The surface covered by the binder lay on a Pseudomonas transcription factor zinc-finger domain-containing protein. It ran from a group of helical residues, across adjoining loops, to a stretch of strands, and it mixed aliphatic, aromatic and charged side chains.

Target sequence: MACLICGATAIELLSAGHFVEMDCPECGYYGIPKELVDEISIREQKLHVERTRAYLAMRAENKQSPWITPVDINIHQLFVITPV

The binder was a 93-residue minibinder that met this surface with its third and fourth helices.

Starting sequence: SRQLAEALRIVREQLAKGRPRRAVEILFELYSPFGVSVLLVQVYELAKRRGDTRLVARMMDVFDAFSVVMDRYMEKYRARILGKRLGIPPHHQ

The predicted pose of the binder on its target:
């Protein structure tokens, strides 16, 4: 499976329903709501690699769950703005 | 939309009482975690479009509260669905 952040080969972990959980050798462990994955694909958006990694590292350092939601994307500006 | 109008009302009402966390908790009773997250971003964007700088600033407290409530929600969700595998995939810890 390709990492949703950086595109490297990653392992999708078995999840219990509404979330995609990934273990990426470059980005680490993280989770994203399936609805958000679908929106990213439909709108052709991309997560900014370095900002998203920094956000996840901060969450891990604080022993917080490494989930990525629309709120987190907004606060930390995790989307790359794609010119159209 | 009706959902955005309701979310805005809840957020304003609870912020007036100094209760950003309660605003989030109420929304989690009504919507999925993804839905709450979307609505809070929409409230924030609406505040920006209207030039409501006070609400824009107060939304930072709401977003901090969302992170806390979301973490608790995910702990309960994982415990319910995966038995007692709380926090099992903690980045290899």

All structures and binding effects described here were predicted by computation, and none was measured. Each step compared a variant with the template, meaning the best design up to that point, and every mutation was made in the binder.

## Step 1: S67E

S67E was judged neutral for predicted binding. Serine on binder helix 4 had formed a hydrogen bond with target R59, and glutamate turned this into a salt bridge. The new carboxylate also lay close to target D72, so repulsion from one neighbour may have cancelled attraction to the other. The template kept S67.

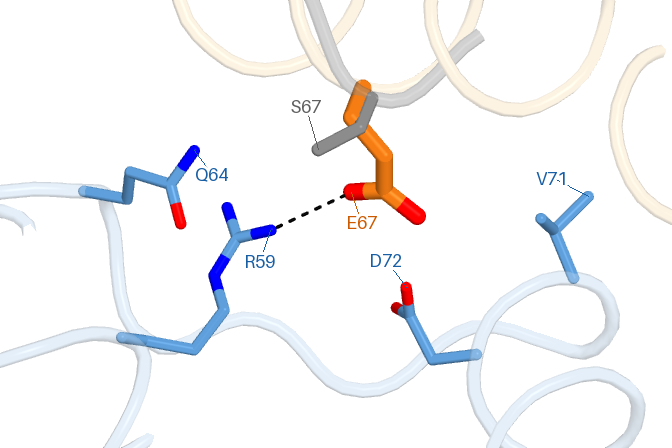
S67E is shown with the old side chain in gray, the new one in orange, and target R59, Q64, V71 and D72 in blue. Here and below, any dashes link polar atoms that lie close in one sampled model; some don't hold up in repeat predictions, and the text doesn't count them.

## Step 2: P89K

Benchmarked against the template, the P89K variant ranked about equally for predicted binding. Position 89 sat in a binder loop, where neither proline nor lysine kept up any contact with the target. The added charge apparently had no partner, and the mutation was not retained.

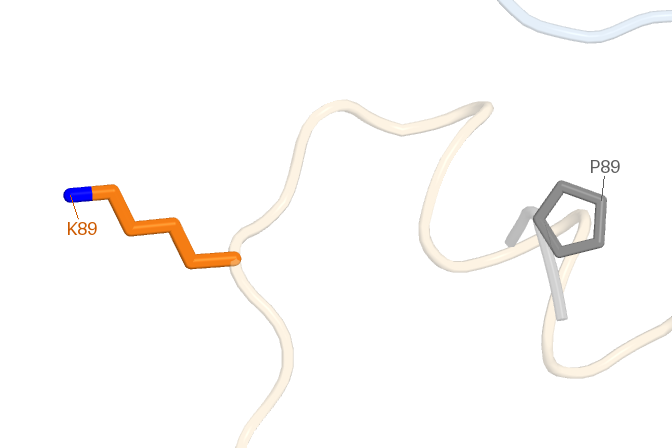
P89K is shown with the old binder laid onto the new pose and no target residue near enough to draw.

## Step 3: F34Y

The predicted effect of F34Y on affinity was beneficial. Phenylalanine on helix 3 had rested against target P33, E35, L36 and P70, and tyrosine kept the same neighbours. Elsewhere, binder R78 came into contact with target W67.

A ring tipped with a hydroxyl plausibly suited a site that was partly nonpolar and partly acidic, although no new hydrogen bond appeared and the local contacts did not explain the gain. This variant became the template.

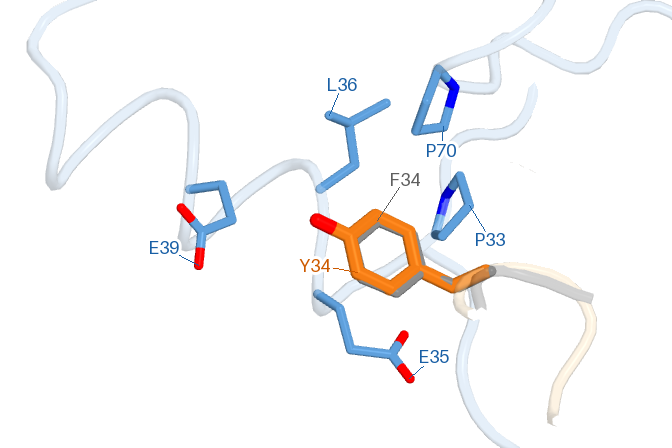
F34Y is shown among target P33, E35, L36, E39 and P70.

## Step 4: S37A and V41E

S37A with V41E was a heavy loser for predicted binding. In the template, binder S37 hydrogen-bonded to target T69 and the backbone of V71 while lying against P70. Binder V41, a turn further along helix 3, met target P70, V71 and N74.

The variant could not be placed reliably on the target, so its contacts were unknown. Removing a bonded hydroxyl and putting a charge against nonpolar side chains could each have been costly, but this step did not separate them. Both mutations were dropped.

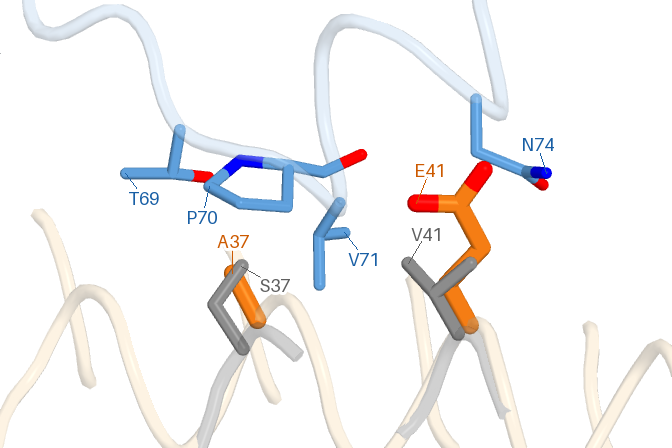
S37A and V41E are shown near target T69, P70, V71 and N74, with the variant laid onto the earlier design's pose.

## Step 5: Y34L

Against the template, the Y34L variant ranked far lower for modelled binding. Tyrosine had spanned target P33, E35, L36 and P70, whereas the leucine variant yielded no trustworthy arrangement of the complex. Leucine is shorter and forked, and it may have been unable to cover the same patch despite being hydrophobic. Y34 stayed.

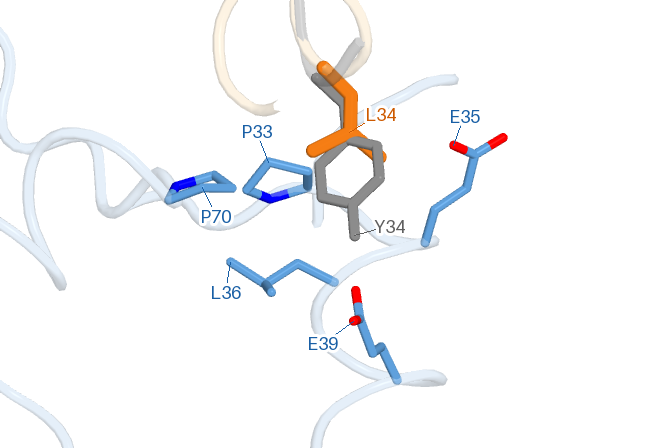
Y34L is shown with target P33, E35, L36, E39 and P70.

## Step 6: Y77F

Little or no effect on affinity was expected from Y77F. Tyrosine on helix 4 had hydrogen-bonded to the backbone of target A16, and phenylalanine made a nonpolar contact with that residue instead. Either the bond contributed little or the new contact made up for it. The template was unchanged.

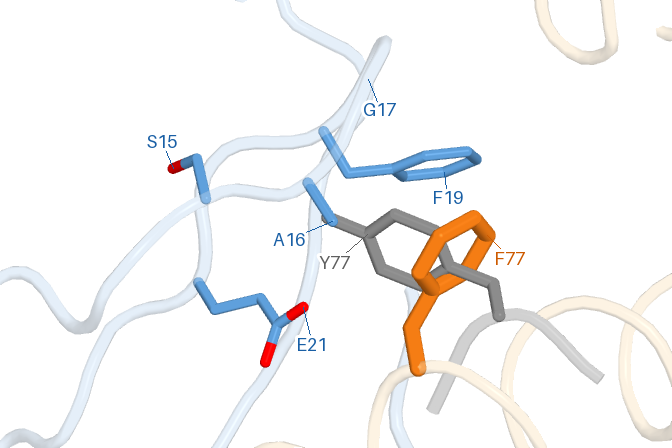
Y77F is shown beside target S15, A16, G17, F19 and E21.

## Step 7: F63I and Y77E

Together, F63I and Y77E were a winner for predicted binding. Both lay on helix 4. Isoleucine preserved the contacts of phenylalanine with target V71 and I75, an aliphatic pair chemically like itself. Glutamate gave up the hydrogen bond to the backbone of target A16 and only grazed target H18.

Other contacts shifted as well. Binder Y44 moved from target N74 to I75, binder M60 also reached I75, and binder P33 met target H18. Closer packing around I75 was one possible cause of the gain, but neither mutation could be credited alone. Both entered the template.

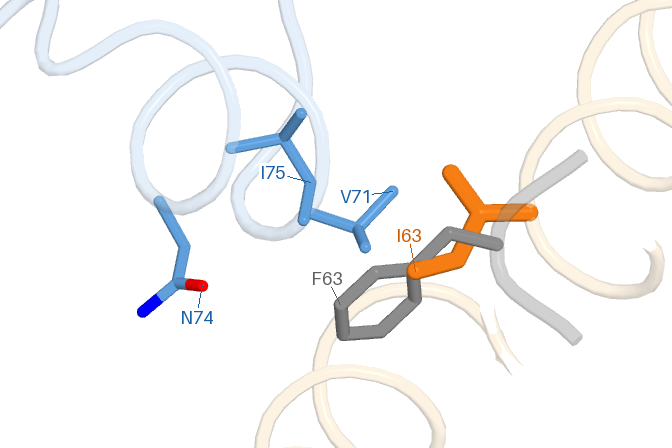
F63I is shown with target V71, N74 and I75.

## Step 8: S37I

Compared with the new template, S37I ranked far lower for predicted binding. Serine had fitted against target P70 and bonded to T69 and the V71 backbone, but with isoleucine no dependable binding geometry emerged. A bulky, branched side chain could not supply those hydrogen bonds and probably crowded the site too. S37 was kept.

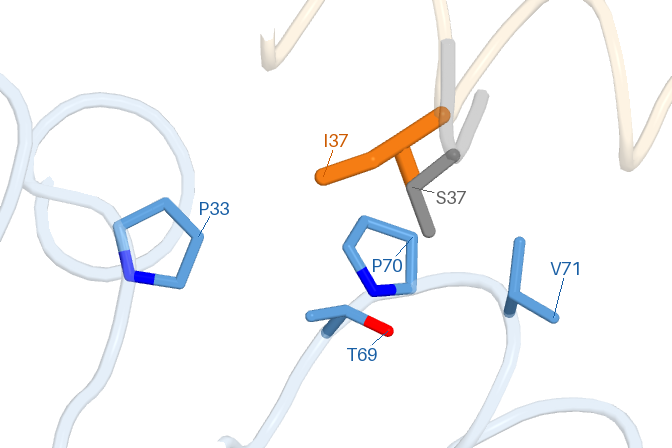
S37I is shown near target P33, T69, P70 and V71.

## Step 9: S37A

On its own, S37A had a detrimental effect on computed affinity. Alanine still touched target P70, but the hydrogen bonds to T69 and the V71 backbone were gone, as was the contact between binder M60 and target I75.

Because alanine is serine without the hydroxyl, the result pointed to that group as a contributor to recognition. The loss was smaller than in step 4, which suggested that V41E had added harm there, although the templates differed. The mutation was discarded.

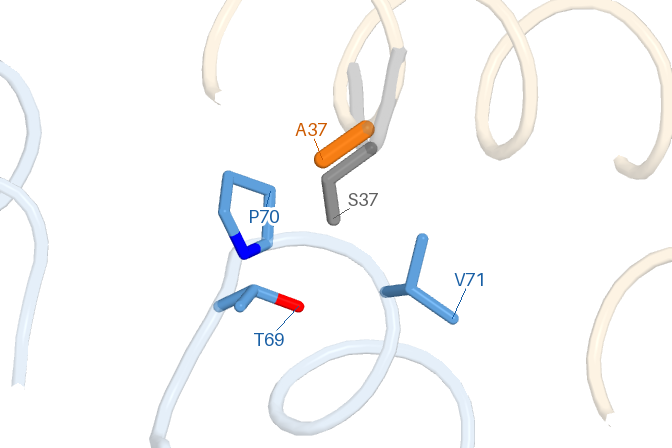
S37A is shown against target T69, P70 and V71.

## Step 10: Y34M

Y34M came out roughly neutral for predicted binding. Methionine reached target P33, E35, L36 and P70, just as tyrosine had, so an aromatic ring appeared dispensable. The contrast with leucine suggested that reach and shape mattered, since a flexible, unbranched chain can follow a surface that a forked one cannot. The template retained tyrosine.

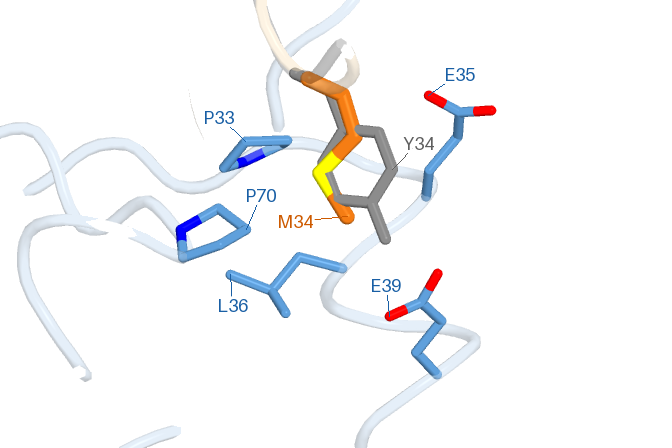
Y34M is shown among target P33, E35, L36, E39 and P70.

## Step 11: Y73H

The Y73H variant ranked about level with the template for modelled binding. Tyrosine on helix 4 had leaned on target H18, while histidine found no lasting partner. Binder P33 also lost touch with H18. That these contacts could go at so little cost implied that H18 was peripheral to recognition. Y73H was not carried forward.

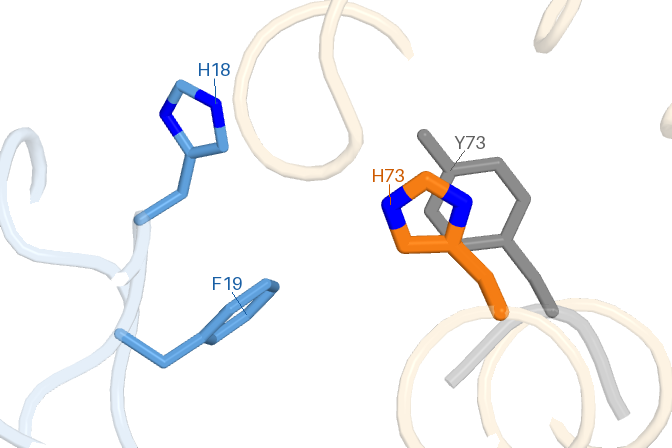
Y73H is shown beside target H18 and F19.

## Step 12: M70H

The computed effect of M70H on affinity was favorable. Methionine on helix 4 had lain against target F19 and W67, and histidine kept W67 while exchanging F19 for T69. Binder R78 now lay along target F19 and E21, and binder Y34 gained a hydrogen bond to target E39, although binder P33 lost its contact with target H18.

A flat, polar imidazole may have suited a place between an indole and a threonine, but the gain could also have come from the adjustments elsewhere. H70 joined the template.

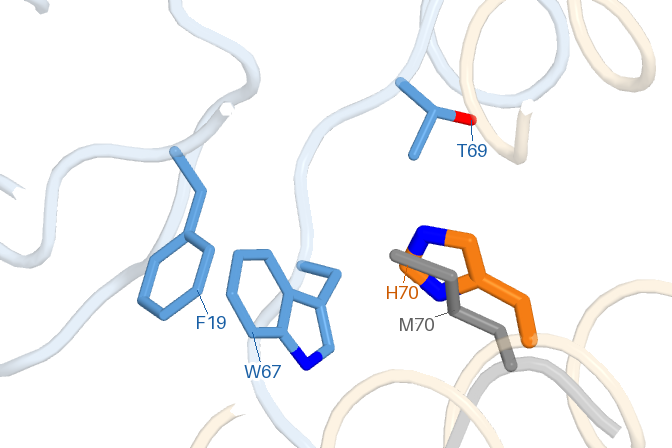
M70H is shown with target F19, W67 and T69.

## Step 13: F66L

F66L was a loser for predicted binding by a wide margin. Phenylalanine on helix 4 had covered target T69 and V71, whereas leucine reached only V71. These were also the hydrogen-bonding partners of binder S37, so the ring may have sheltered those bonds from water as well as filling space. The template kept F66.

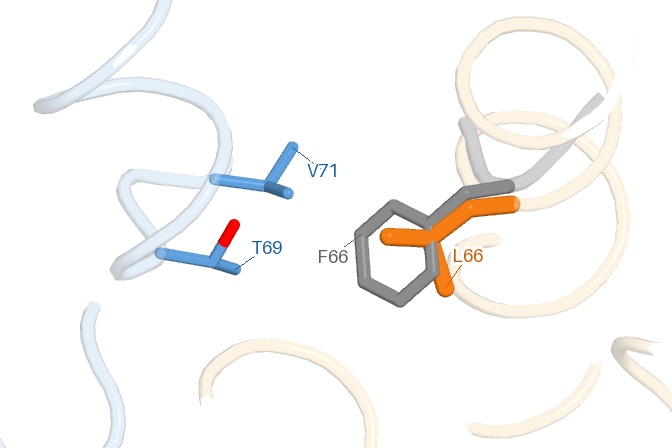
F66L is shown against target T69 and V71.

## Step 14: S37G

Set against the template, S37G ranked far lower for computed binding. Glycine made neither of the serine's hydrogen bonds and merely brushed target P70 and V71. The bond between binder Y34 and target E39 also disappeared. Removing the side chain probably left a gap, and glycine's flexibility may have loosened helix 3. Serine remained in place.

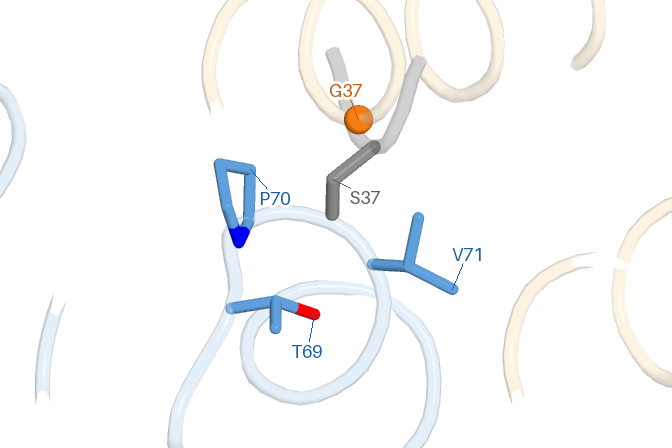
S37G is shown near target T69, P70 and V71.

## Step 15: E45R and D71E

The joint effect of E45R and D71E on affinity was predicted to be detrimental. On helix 3, E45 had hydrogen-bonded to target N74, which arginine scarcely reached. On helix 4, E71 preserved the aspartate's salt bridge with target R59, its contact with S65 and its bond to the S65 backbone, and it added a further hydrogen bond to S65.

The lost bond to N74 may have outweighed that addition, or the longer glutamate may have been costlier to hold in position. The pairing left the cause unresolved, and neither mutation was kept.

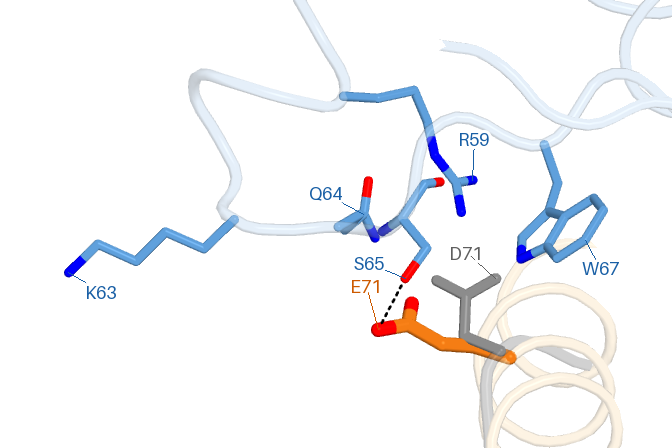
D71E is shown with target R59, K63, Q64, S65 and W67.

## Step 16: F66I

F66I counted as a severe loss for predicted binding. Like leucine, isoleucine held target V71 but let go of T69. Binder H70 shifted from target T69 to F19, binder R78 left F19, and binder Y34 lost its bond to target E39.

New hydrogen bonds from binder D71 to target W67 and from binder R78 to target Y29 evidently did not compensate. Both aliphatic replacements thus pointed to a need for the broad face of the ring, and F66 stayed.

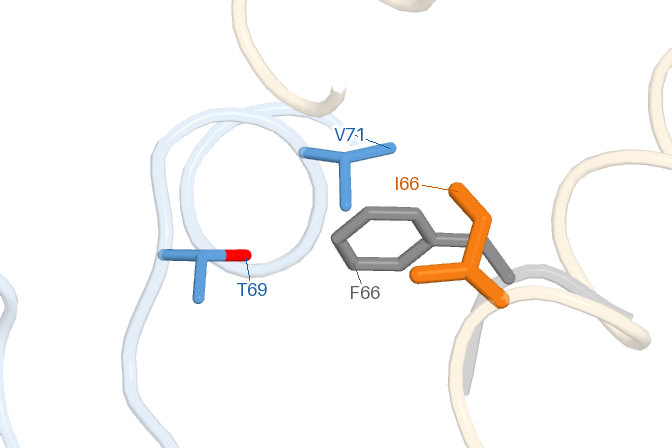
F66I is shown beside target T69 and V71.

## Step 17: R78H

Relative to the template, the R78H variant ranked lower for predicted binding. Arginine on helix 4 had stretched along target F19 and E21 and formed a salt bridge with E21. Histidine made a hydrogen bond to E21 instead and lay against target L14 and W67, while binder I81 lost contact with F19. A shorter, mostly uncharged side chain probably could not both pair with the acid and cover the ring. The mutation was set aside.

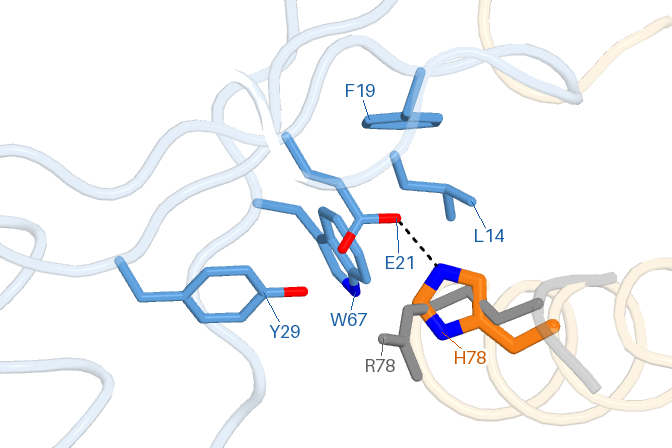
R78H is shown among target L14, F19, E21, Y29 and W67.

## The resulting interface

The best design of the series was the template established in step 12, carrying F34Y, F63I, M70H and Y77E. It ranked far above the starting design for predicted binding, and its interface was modelled with confidence.

Final sequence: SRQLAEALRIVREQLAKGRPRRAVEILFELYSPYGVSVLLVQVYELAKRRGDTRLVARMMDVIDAFSVVHDRYMEKERARILGKRLGIPPHHQ

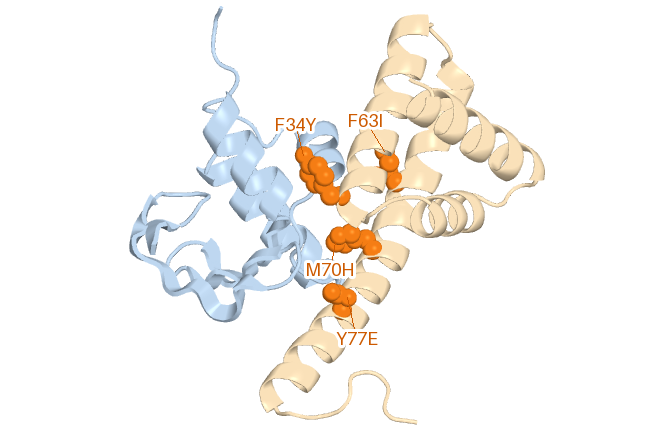
The whole final complex is shown with the target in pale blue, the binder in pale orange, and the side chains that differ from the start as orange spheres.

The predictions favored a binder fitted closely around target T69, P70 and V71, with serine at binder position 37 to make hydrogen bonds and phenylalanine at 66 to provide a broad nonpolar face. Position 34 called for a side chain with reach, either tyrosine or, about equally where it was compared, methionine. Binder V41 and I63 supplied aliphatic contacts around target V71, though neither was varied alone.

Further along helix 4, the predictions preferred histidine to methionine at 70, beside target W67 and T69, and arginine to histidine at 78, beside target F19 and E21. They also favored keeping binder E45 and D71 as polar partners for target N74 and R59. Positions 67, 73, 77 and 89 tolerated the replacements tried. The changes to avoid were isoleucine, alanine or glycine at 37, leucine at 34, leucine or isoleucine at 66 and, less certainly, a negative charge at 41.